# A Two-Helix Minibinder on an Ankyrin Repeat Protein

The target is an ankyrin repeat domain-containing protein from Actinomycetes, possibly only one domain of it.

Target sequence: MDMSPAHRAVEMEDLEALRDLLDRGVDVNEEHDGLTLLHHSIDVEIDGHVQTGKPLHVDTTAYLLSRGADPRRRSGGGSGISAEHMAFVEGHWLALSLIREWIRLHPE

Starting binder, a 68-residue minibinder: SETEEELREAVRRFLRPFRDGVGDLIDEGASPEKIQEAVSAFQELRSAVWAVYPEVVKKVRKLEKLLQ

Modelled complex:
Amino acid sequence: MDMSPAHRAVEMEDLEALRDLLDRGVDVNEEHDGLTLLHHSIDVEIDGHVQTGKPLHVDTTAYLLSRGADPRRRSGGGSGISAEHMAFVEGHWLALSLIREWIRLHPE
Amino acid sequence: SETEEELREAVRRFLRPFRDGVGDLIDEGASPEKIQEAVSAFQELRSAVWAVYPEVVKKVRKLEKLLQ
Repeated sequence: MDMSPAHRAVEMEDLEALRDLLDRGVDVNEEHDGLTLLHHSIDVEIDGHVQTGKPLHVDTTAYLLSRGADPRRRSGGGSGISAEHMAFVEGHWLALSLIREWIRLHPE
Repeated sequence: SETEEELREAVRRFLRPFRDGVGDLIDEGASPEKIQEAVSAFQELRSAVWAVYPEVVKKVRKLEKLLQ
């Protein structure tokens, strides 16, 4: 059992638990096993869609962005891939669309 | 269960270098055609791995019971 409580909330798609943890001051950009919460949410959402055929959804990713998750931040402590590039490569078109609009509204 | 969480993490860990490798092609300025080919190949790999995942979980659970 290595997963942090916030990463477990993302894994289980438990938005109420995630909200409560973030309200208590958990870093919205925290990494576990080389993944930020945002990278992890993209994984969970696309894997669930691919595995089950249920419609793709984006609610966890959207919530994390609303709480200040940074889609430019690279996985692996900076050596990996941004959440934007990950959404593109994974084919998570909802997350990609949302992240690209966020980036447009928050220029460097 | 704890084992199922570990197996999901193992699948994601297995796929990670391939996904990040496609990201490296983007960073290196590979042609759009090469990037799209690599993206398609990654998505096929990911789909193939997840397609067999439920059967693997079932076999893992069976073996776990026998080892207890």

Nothing here was measured: the structures are computed, and so is every effect on binding, which rests on how a structure prediction model judged the interface.

## Both helices at the acidic surface

Is Arg19→Gln, in helix 1 of the binder, tolerated without loss of affinity compared with the parent sequence, here the starting binder?

No, a plain loss of affinity is predicted, and the parent sequence stays. The binder's Arg19 forms salt bridges with the target's Asp43 and Glu90 and packs against Met86, Val89 and Glu90. Gln19 keeps a hydrogen bond to Glu90 and touches Ile81 and Met86, but both salt bridges are gone. The likely reason is charge: glutamine is polar but neutral, and its two target partners are acidic.

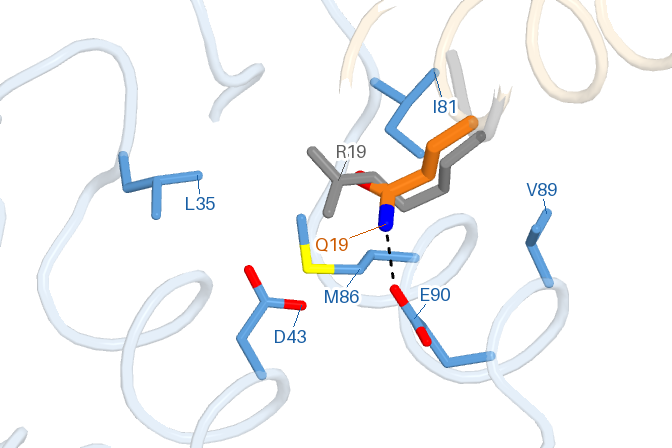
Close-up of Arg19→Gln, with the old side chain in gray, the new one in orange and target residues including Asp43, Met86, Val89 and Glu90 in blue. The close-ups each come from a single predicted structure, whose polar contacts are dashed; the description keeps to bonds found in a majority of the models.

Would a candidate carrying Glu9→Gln + Arg46→Gln + Ser47→Thr bind the target less well than the parent sequence?

No, it is predicted to bind better, and all three replacements are carried forward. In helix 1, Gln9 still packs on the target's Met3 and adds a hydrogen bond to its Glu11. In helix 2, Arg46 gives up a salt bridge and a backbone hydrogen bond at the target's Glu90, and Gln46 rests on Val50 instead. Residue 47 makes only slight contact with Val50 before and after. Removing a negative charge near the target's Glu11 may help, but the predicted gain belongs to the set, and the contacts lost at position 46 do not explain it.

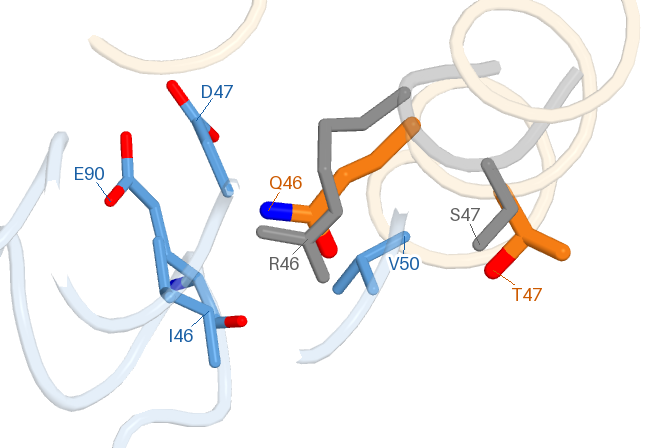
Close-up of Arg46→Gln and Ser47→Thr, with the target's Ile46, Asp47, Val50 and Glu90.

Is there any binding benefit from Glu5→Gln, near the start of helix 1?

No benefit and no harm is predicted, so the parent sequence is kept. The binder's Glu5 forms a salt bridge with the target's Arg8. Gln5 has no charge to offer and makes only light contact with Met3, Glu11 and Met12. Since predicted binding holds level, that salt bridge seems to contribute little here.

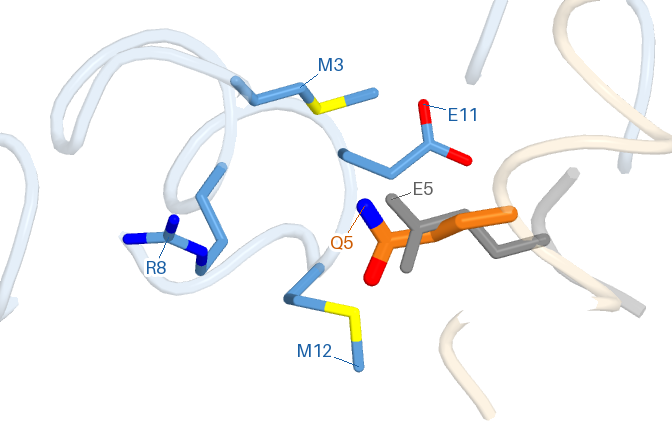
Close-up of Glu5→Gln, with the target's Met3, Arg8, Glu11 and Met12.

## The charged face of helix 1

Could Glu5→Tyr + Arg16→Lys + Val22→Trp boost the binder's affinity for the target?

No, the combination is predicted to weaken binding severely, and none of it is kept. Tyr5 trades the salt bridge with the target's Arg8 for packing on Met3 and Glu11. Arg16 had held the target's Asp33 through a salt bridge and a hydrogen bond to its backbone; Lys16 finds no lasting partner. Trp22 packs on Val89, just as Val22 did. The lost hold on Asp33 may matter, but three replacements arrived together and the blame cannot be divided.

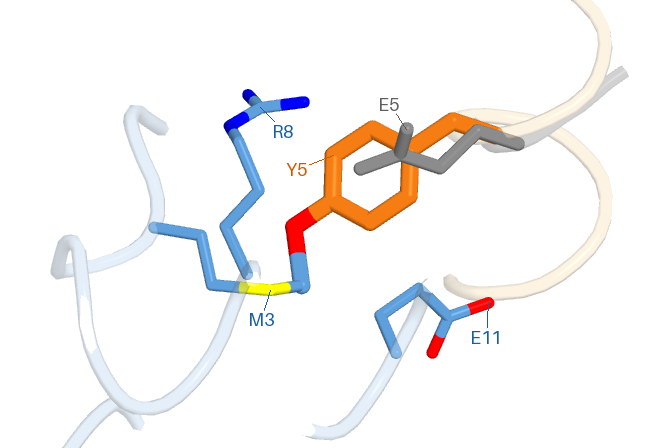
Close-up of Glu5→Tyr, with the target's Met3, Arg8 and Glu11.

Would you expect Arg12→Glu to help this binder engage the target?

No, it is predicted to hinder engagement badly, so Arg12 remains in the parent sequence. This helix 1 arginine forms salt bridges with the target's Glu11 and Asp47 and packs on Asp43 and Val44. With Glu12, the model no longer settles on a reliable placement for the binder, so no new contacts can be read. Charge offers a simple inference: a negative side chain now faces a cluster of acidic ones.

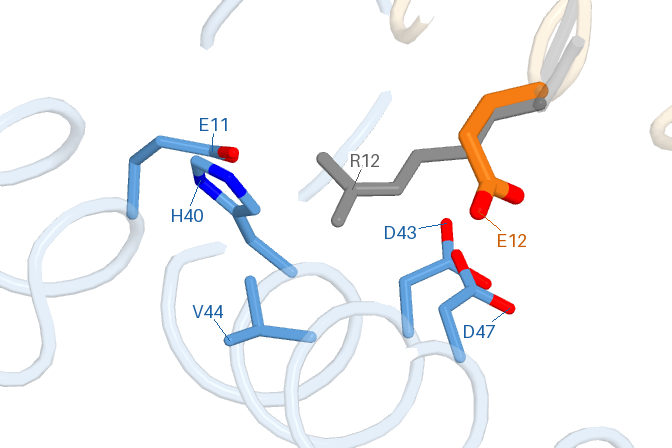
Close-up of Arg12→Glu, laid onto the earlier design's pose, with the target's Glu11, His40, Asp43, Val44 and Asp47.

Is the Arg19→Ile candidate worse at binding the target than the parent sequence?

Yes, it is predicted to be much worse, and it is set aside. In the parent sequence, Arg19 bridges the target's Asp43 and Glu90 while packing on Ile81, Met86, Val89 and Glu90. Isoleucine could in principle suit the greasy neighbors, but the model finds no dependable arrangement for this candidate. It cannot pair with either acid, which probably outweighs its match to the nonpolar residues.

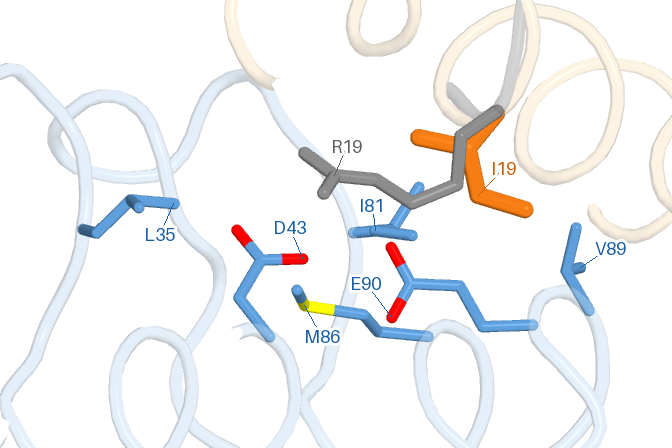
Close-up of Arg19→Ile, laid onto the earlier design's pose, with target residues including Asp43, Ile81, Met86, Val89 and Glu90.

Is the trio Gln9→Arg + Arg12→Gln + Arg16→His tolerated without loss of affinity?

No, a large loss is predicted, and the parent sequence is unchanged. Arg9 still packs on the target's Met3 and gains a salt bridge with Asp33, at the cost of the hydrogen bond to Glu11. Gln12 retains only a hydrogen bond to Asp47, where Arg12 had two salt bridges. His16 leaves Asp33 for packing on Leu35 and a hydrogen bond to Asp43. One new salt bridge apparently does not make up for those lost at 12 and 16, though the separate effects remain unknown.

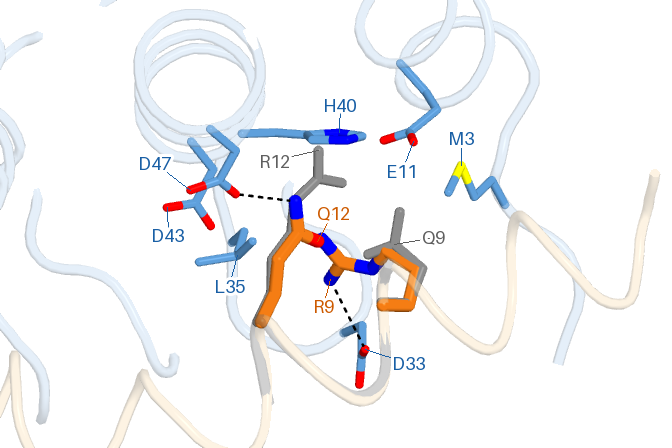
Close-up of Arg12→Gln and Gln9→Arg, with target residues including Met3, Glu11, Asp33, Asp43 and Asp47.

Would Glu5→Arg + Gln9→Glu + Arg16→Asn make the binder bind less well than the parent sequence?

Yes, clearly less well by prediction, and the three are dropped. Arg5 packs on the target's Met3 but brings a positive charge close to Arg8, the residue Glu5 had paired with. Glu9 keeps its packing on Met3 and loses the hydrogen bond to Glu11. Asn16 has no lasting contact, so the links to Asp33 vanish. Unfavorable charge placement is a reasonable suspicion, but this mixture cannot show which position does the damage.

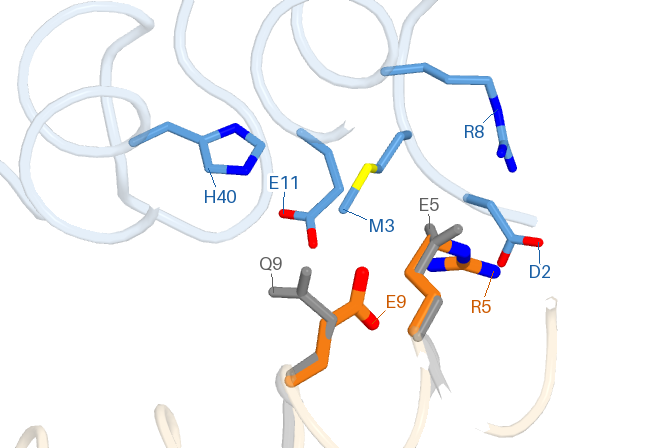
Close-up of Glu5→Arg and Gln9→Glu, with target residues including Met3, Arg8, Glu11 and His40.

Is there any binding benefit from Arg8→Ala + Arg12→Asn + Val39→Thr?

None; the set is predicted to be a serious liability, and the parent sequence stands. The binder's Arg8 forms a salt bridge with the target's Glu11, Arg12 bridges Glu11 and Asp47, and Val39 in helix 2 packs on Phe88 and Val89. The candidate yields no trustworthy pose from which to read replacement contacts. Losing two positive charges opposite acidic residues would fit the result, but the share owed to Val39→Thr is unknown.

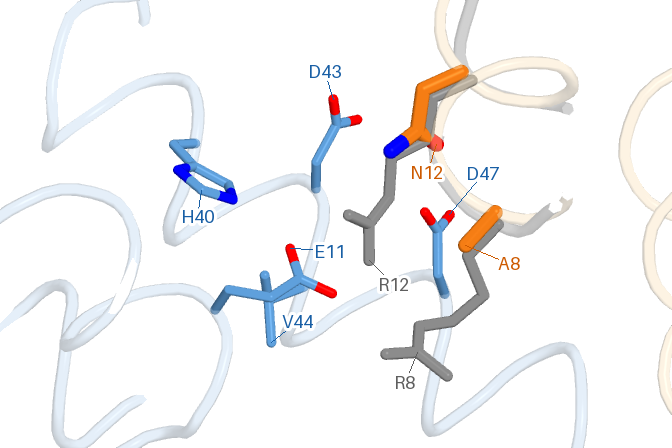
Close-up of Arg12→Asn and Arg8→Ala, laid onto the earlier design's pose, with the target's Glu11, His40, Asp43, Val44 and Asp47.

Could Arg16→Gln + Asp20→Ser + Gly23→Ser strengthen the binder's hold on the target?

No, it is predicted to weaken it plainly, and the parent sequence is retained. Gln16 makes no stable contact, so Arg16's salt bridge and backbone hydrogen bond at the target's Asp33 are lost. Ser20 grazes Ile81 much as Asp20 did. Ser23 actually gains, packing on Ile81 and hydrogen bonding to His85. The missing charge at 16 is a plausible cause, but it is not isolated from the two serines.

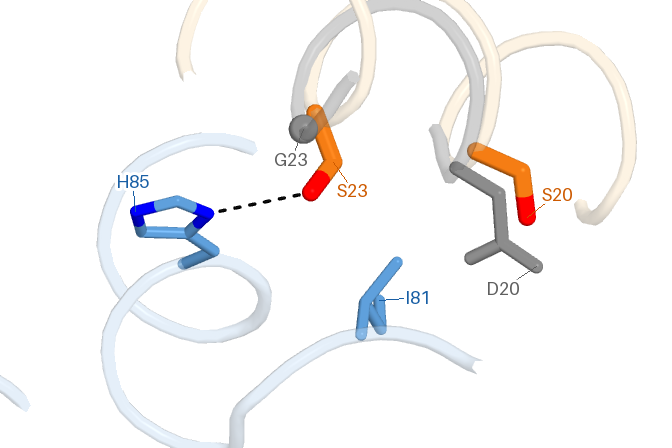
Close-up of Gly23→Ser and Asp20→Ser, with the target's Ile81 and His85.

## Both helices together

Would you expect Glu5→Val + Phe42→Leu + Tyr53→Lys to help this binder engage the target?

No, engagement is predicted to suffer, and nothing is carried forward. Val5 packs on the target's Glu11 instead of pairing with Arg8. In helix 2, Leu42 holds on to Val89 but not Glu90, and Lys53 loses Tyr53's packing on Gln51. Elsewhere, the binder's Glu2 picks up Arg8, Arg16 shifts from Asp33 to Asp43, and Arg19 adds a salt bridge with Asp47. The new salt bridges do not rescue the candidate; smaller or less aromatic contacts in helix 2 may be part of the reason.

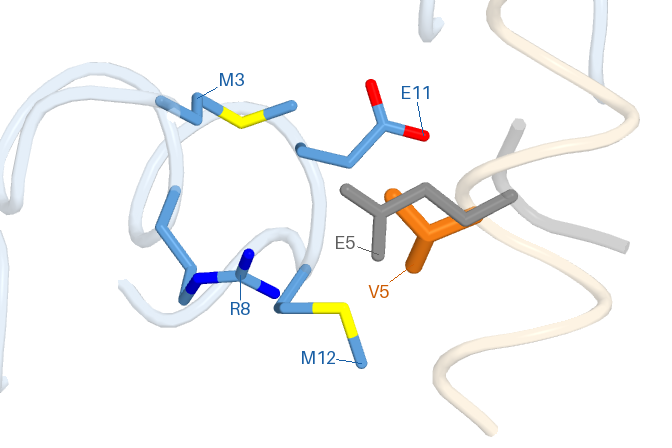
Close-up of Glu5→Val, with the target's Met3, Arg8, Glu11 and Met12.

Is a candidate with Arg19→Glu + Gln43→Lys + Trp50→Leu worse at binding the target than the parent sequence?

Yes, far worse by prediction, so the parent sequence continues. Arg19 pairs with the target's Asp43 and Glu90; Gln43 hydrogen bonds to the backbone of Val89 and packs on Glu90; Trp50 hydrogen bonds to Asp47 and packs on Asp47, Val50 and Gln51. The model gives no convincing pose once all three change. A negative charge at 19, facing two acids, is a likely contributor, but not a proven sole cause.

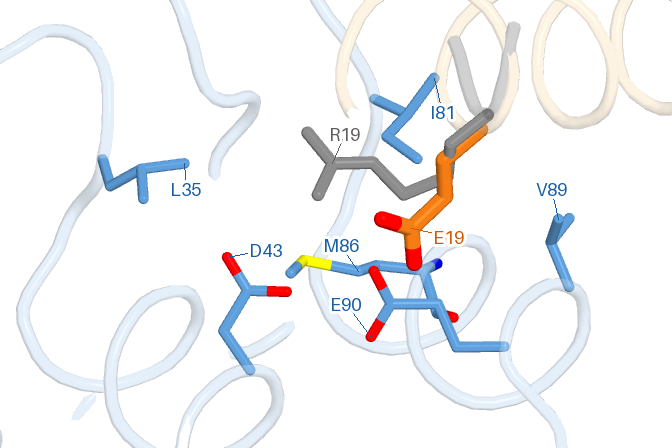
Close-up of Arg19→Glu, laid onto the earlier design's pose, with target residues including Asp43, Met86, Val89 and Glu90.

## Helix 2 near Gln51 and Val89

Is Pro54→Leu, late in helix 2, tolerated without loss of affinity?

Yes, and affinity is predicted to improve, so Leu54 joins the parent sequence. Pro54 had no stable contact with the target, whereas Leu54 packs on Gln51. Asp20 also comes to pack on Ile81, while Arg12 loses its packing on Val44. This replacement was made alone, so the predicted gain is its own; the added nonpolar contact at the edge of the interface is the probable reason.

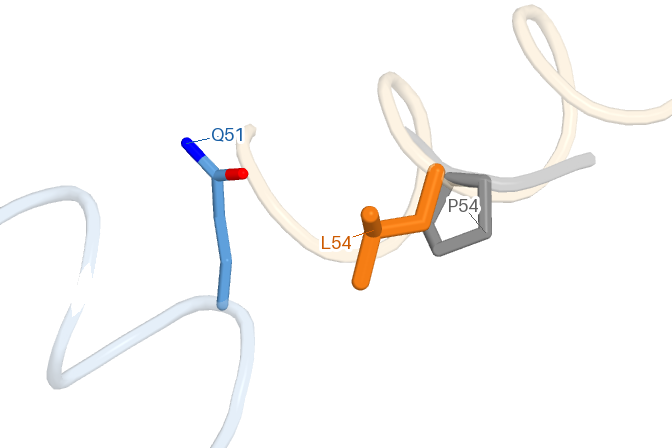
Close-up of Pro54→Leu, with the target's Gln51.

Would the Gln43→Arg candidate bind the target less well than the parent sequence?

No, about as well by prediction, and Gln43 stays. Its side chain hydrogen bonds to the backbone of the target's Val89 and packs on Glu90. Arg43 hydrogen bonds to the backbone of both Phe88 and Val89, but its packing on Glu90 goes, as does Val39's on Val89. Both side chains are polar enough to serve the exposed backbone, which may be why little changes.

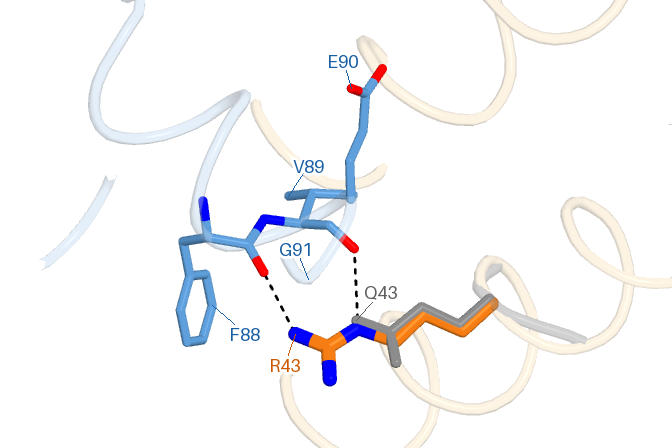
Close-up of Gln43→Arg, with the target's Phe88, Val89, Glu90 and Gly91.

## The middle of helix 1

Is there any binding benefit from Arg19→Met?

None; it is predicted to be a clear liability, and Arg19 stays. Met19 packs on the target's Ile81, Met86 and Glu90, so much of the nonpolar contact survives. The salt bridges with Asp43 and Glu90 do not, and Asp20 also loses its packing on Ile81. A long, flexible side chain without a positive charge seems insufficient here.

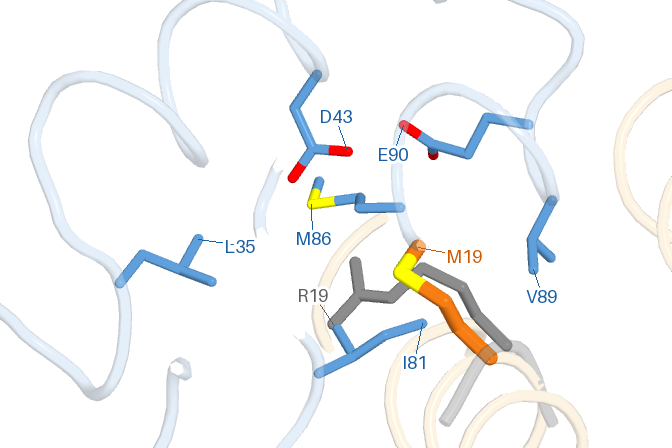
Close-up of Arg19→Met, with target residues including Asp43, Ile81, Met86, Val89 and Glu90.

Could Ile26→Tyr, toward the end of helix 1, boost binding to the target?

No, weaker binding is predicted, and the parent sequence keeps Ile26. That isoleucine packs on the target's His85 and Phe88; Tyr26 keeps only His85. In helix 2, Val39 loses Val89 and Gln46 loses its hydrogen bond to the backbone of Glu90. The larger, more polar tyrosine may simply fit this spot less well.

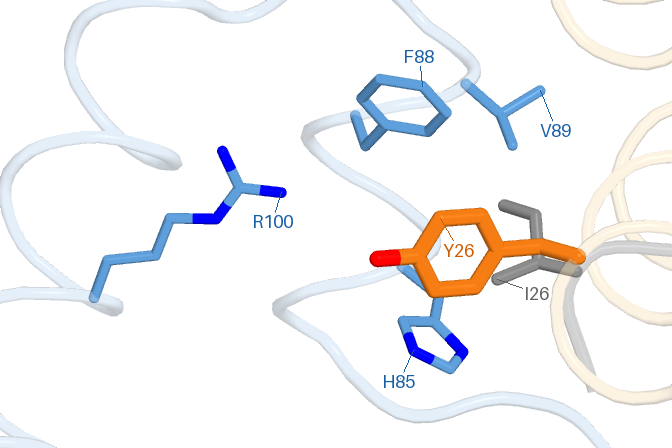
Close-up of Ile26→Tyr, with the target's His85, Phe88, Val89 and Arg100.

## The start of helix 1

Would you expect Glu5→Asp to help this binder engage the target?

No, engagement is predicted to be essentially unaffected, and Glu5 remains. Aspartate has the same charge on a shorter side chain, and only grazes the target's Arg8 where glutamate formed a salt bridge. Weakening that link carries no visible cost in the prediction.

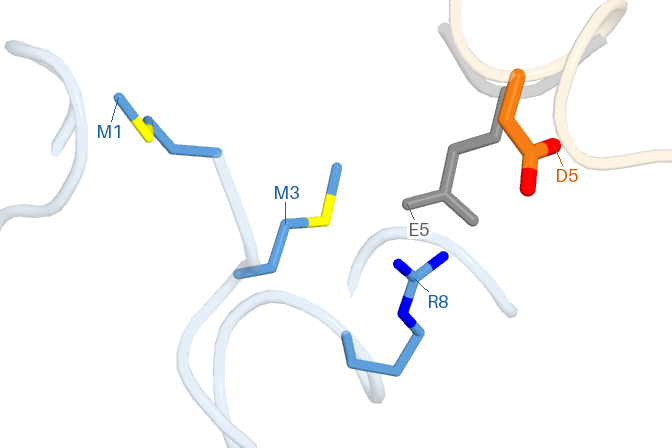
Close-up of Glu5→Asp, with the target's Met1, Met3 and Arg8.

Is the Glu6→Gln candidate worse at binding the target than the parent sequence?

No, the two are predicted to be equivalent, and the parent sequence is left alone. Neither Glu6 nor Gln6 makes a lasting contact with the target. A change of charge at a position that does not engage the surface would be expected to matter little.

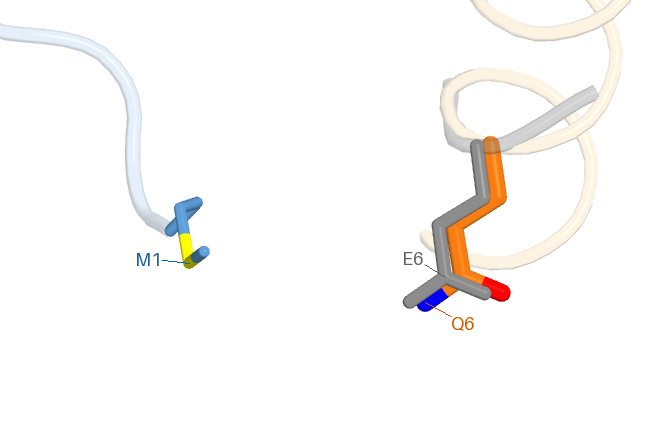
Close-up of Glu6→Gln, with the target's Met1.

Is Glu5→Gly tolerated without loss of affinity?

Yes, with predicted affinity about unchanged, though it is not adopted. Glycine has no side chain to reach the target's Arg8, so the salt bridge disappears, and Asp20 loses its packing on Ile81. Binding is still predicted to hold, which suggests that Glu5's contact is dispensable in this setting.

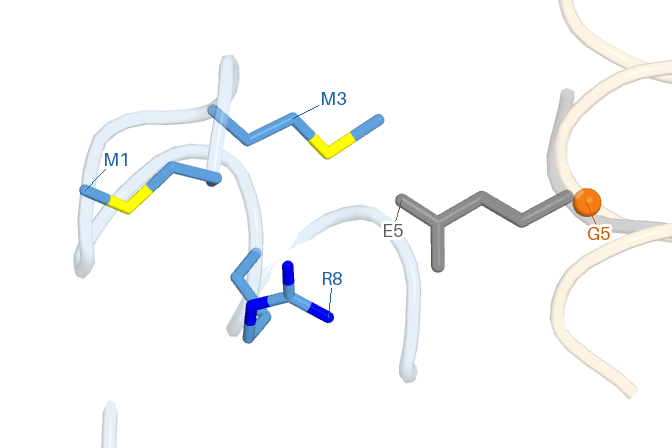
Close-up of Glu5→Gly, with the target's Met1, Met3 and Arg8.

The best binder overall is therefore the starting one with Glu9→Gln + Arg46→Gln + Ser47→Thr + Pro54→Leu, and it is predicted to bind better than the start.

Final binder: SETEEELRQAVRRFLRPFRDGVGDLIDEGASPEKIQEAVSAFQELQTAVWAVYLEVVKKVRKLEKLLQ

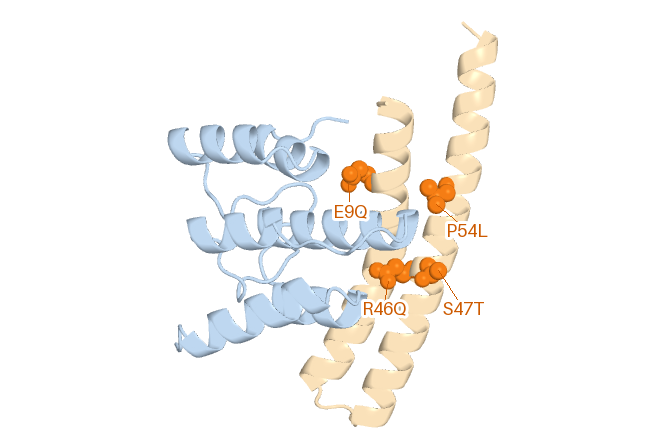
The whole final complex, with the target in pale blue, the binder in pale orange and the side chains that differ from the start as orange spheres.

## What this target wants from a binder

The predictions favor positive charge along helix 1, facing the target's acids. Arg19 has the strongest case: glutamine, isoleucine and methionine each lower predicted binding on their own, so neither polarity nor greasiness alone replaces the arginine between Asp43 and Glu90. Arg12, opposite Glu11 and Asp47, should also stay positive; glutamate alone is predicted to be very damaging. Arg16, reaching Asp33, looks worth keeping, since every candidate that replaces it does worse by prediction, though always alongside other changes. Arg8 is less certain, having been replaced only within a set.

Nonpolar side chains suit the area around His85, Phe88 and Val89. Ile26 is preferred to tyrosine there, while the values of Val39 and Phe42 are not isolated. At the end of helix 2, leucine at 54 is favored for packing on Gln51. Trp50 and Tyr53 make sensible contacts nearby, but were replaced only in combinations.

Position 43 accepts glutamine or arginine, both able to hydrogen bond to the target's backbone. Positions 5 and 6 appear forgiving: glutamine, aspartate or glycine at 5, and glutamine at 6, leave predicted binding about level. Glutamine at 9 and 46 with threonine at 47 is favored only as a group.

What to avoid is negative charge at 12, and probably at 19, or trading away the central arginines for a few extra contacts elsewhere.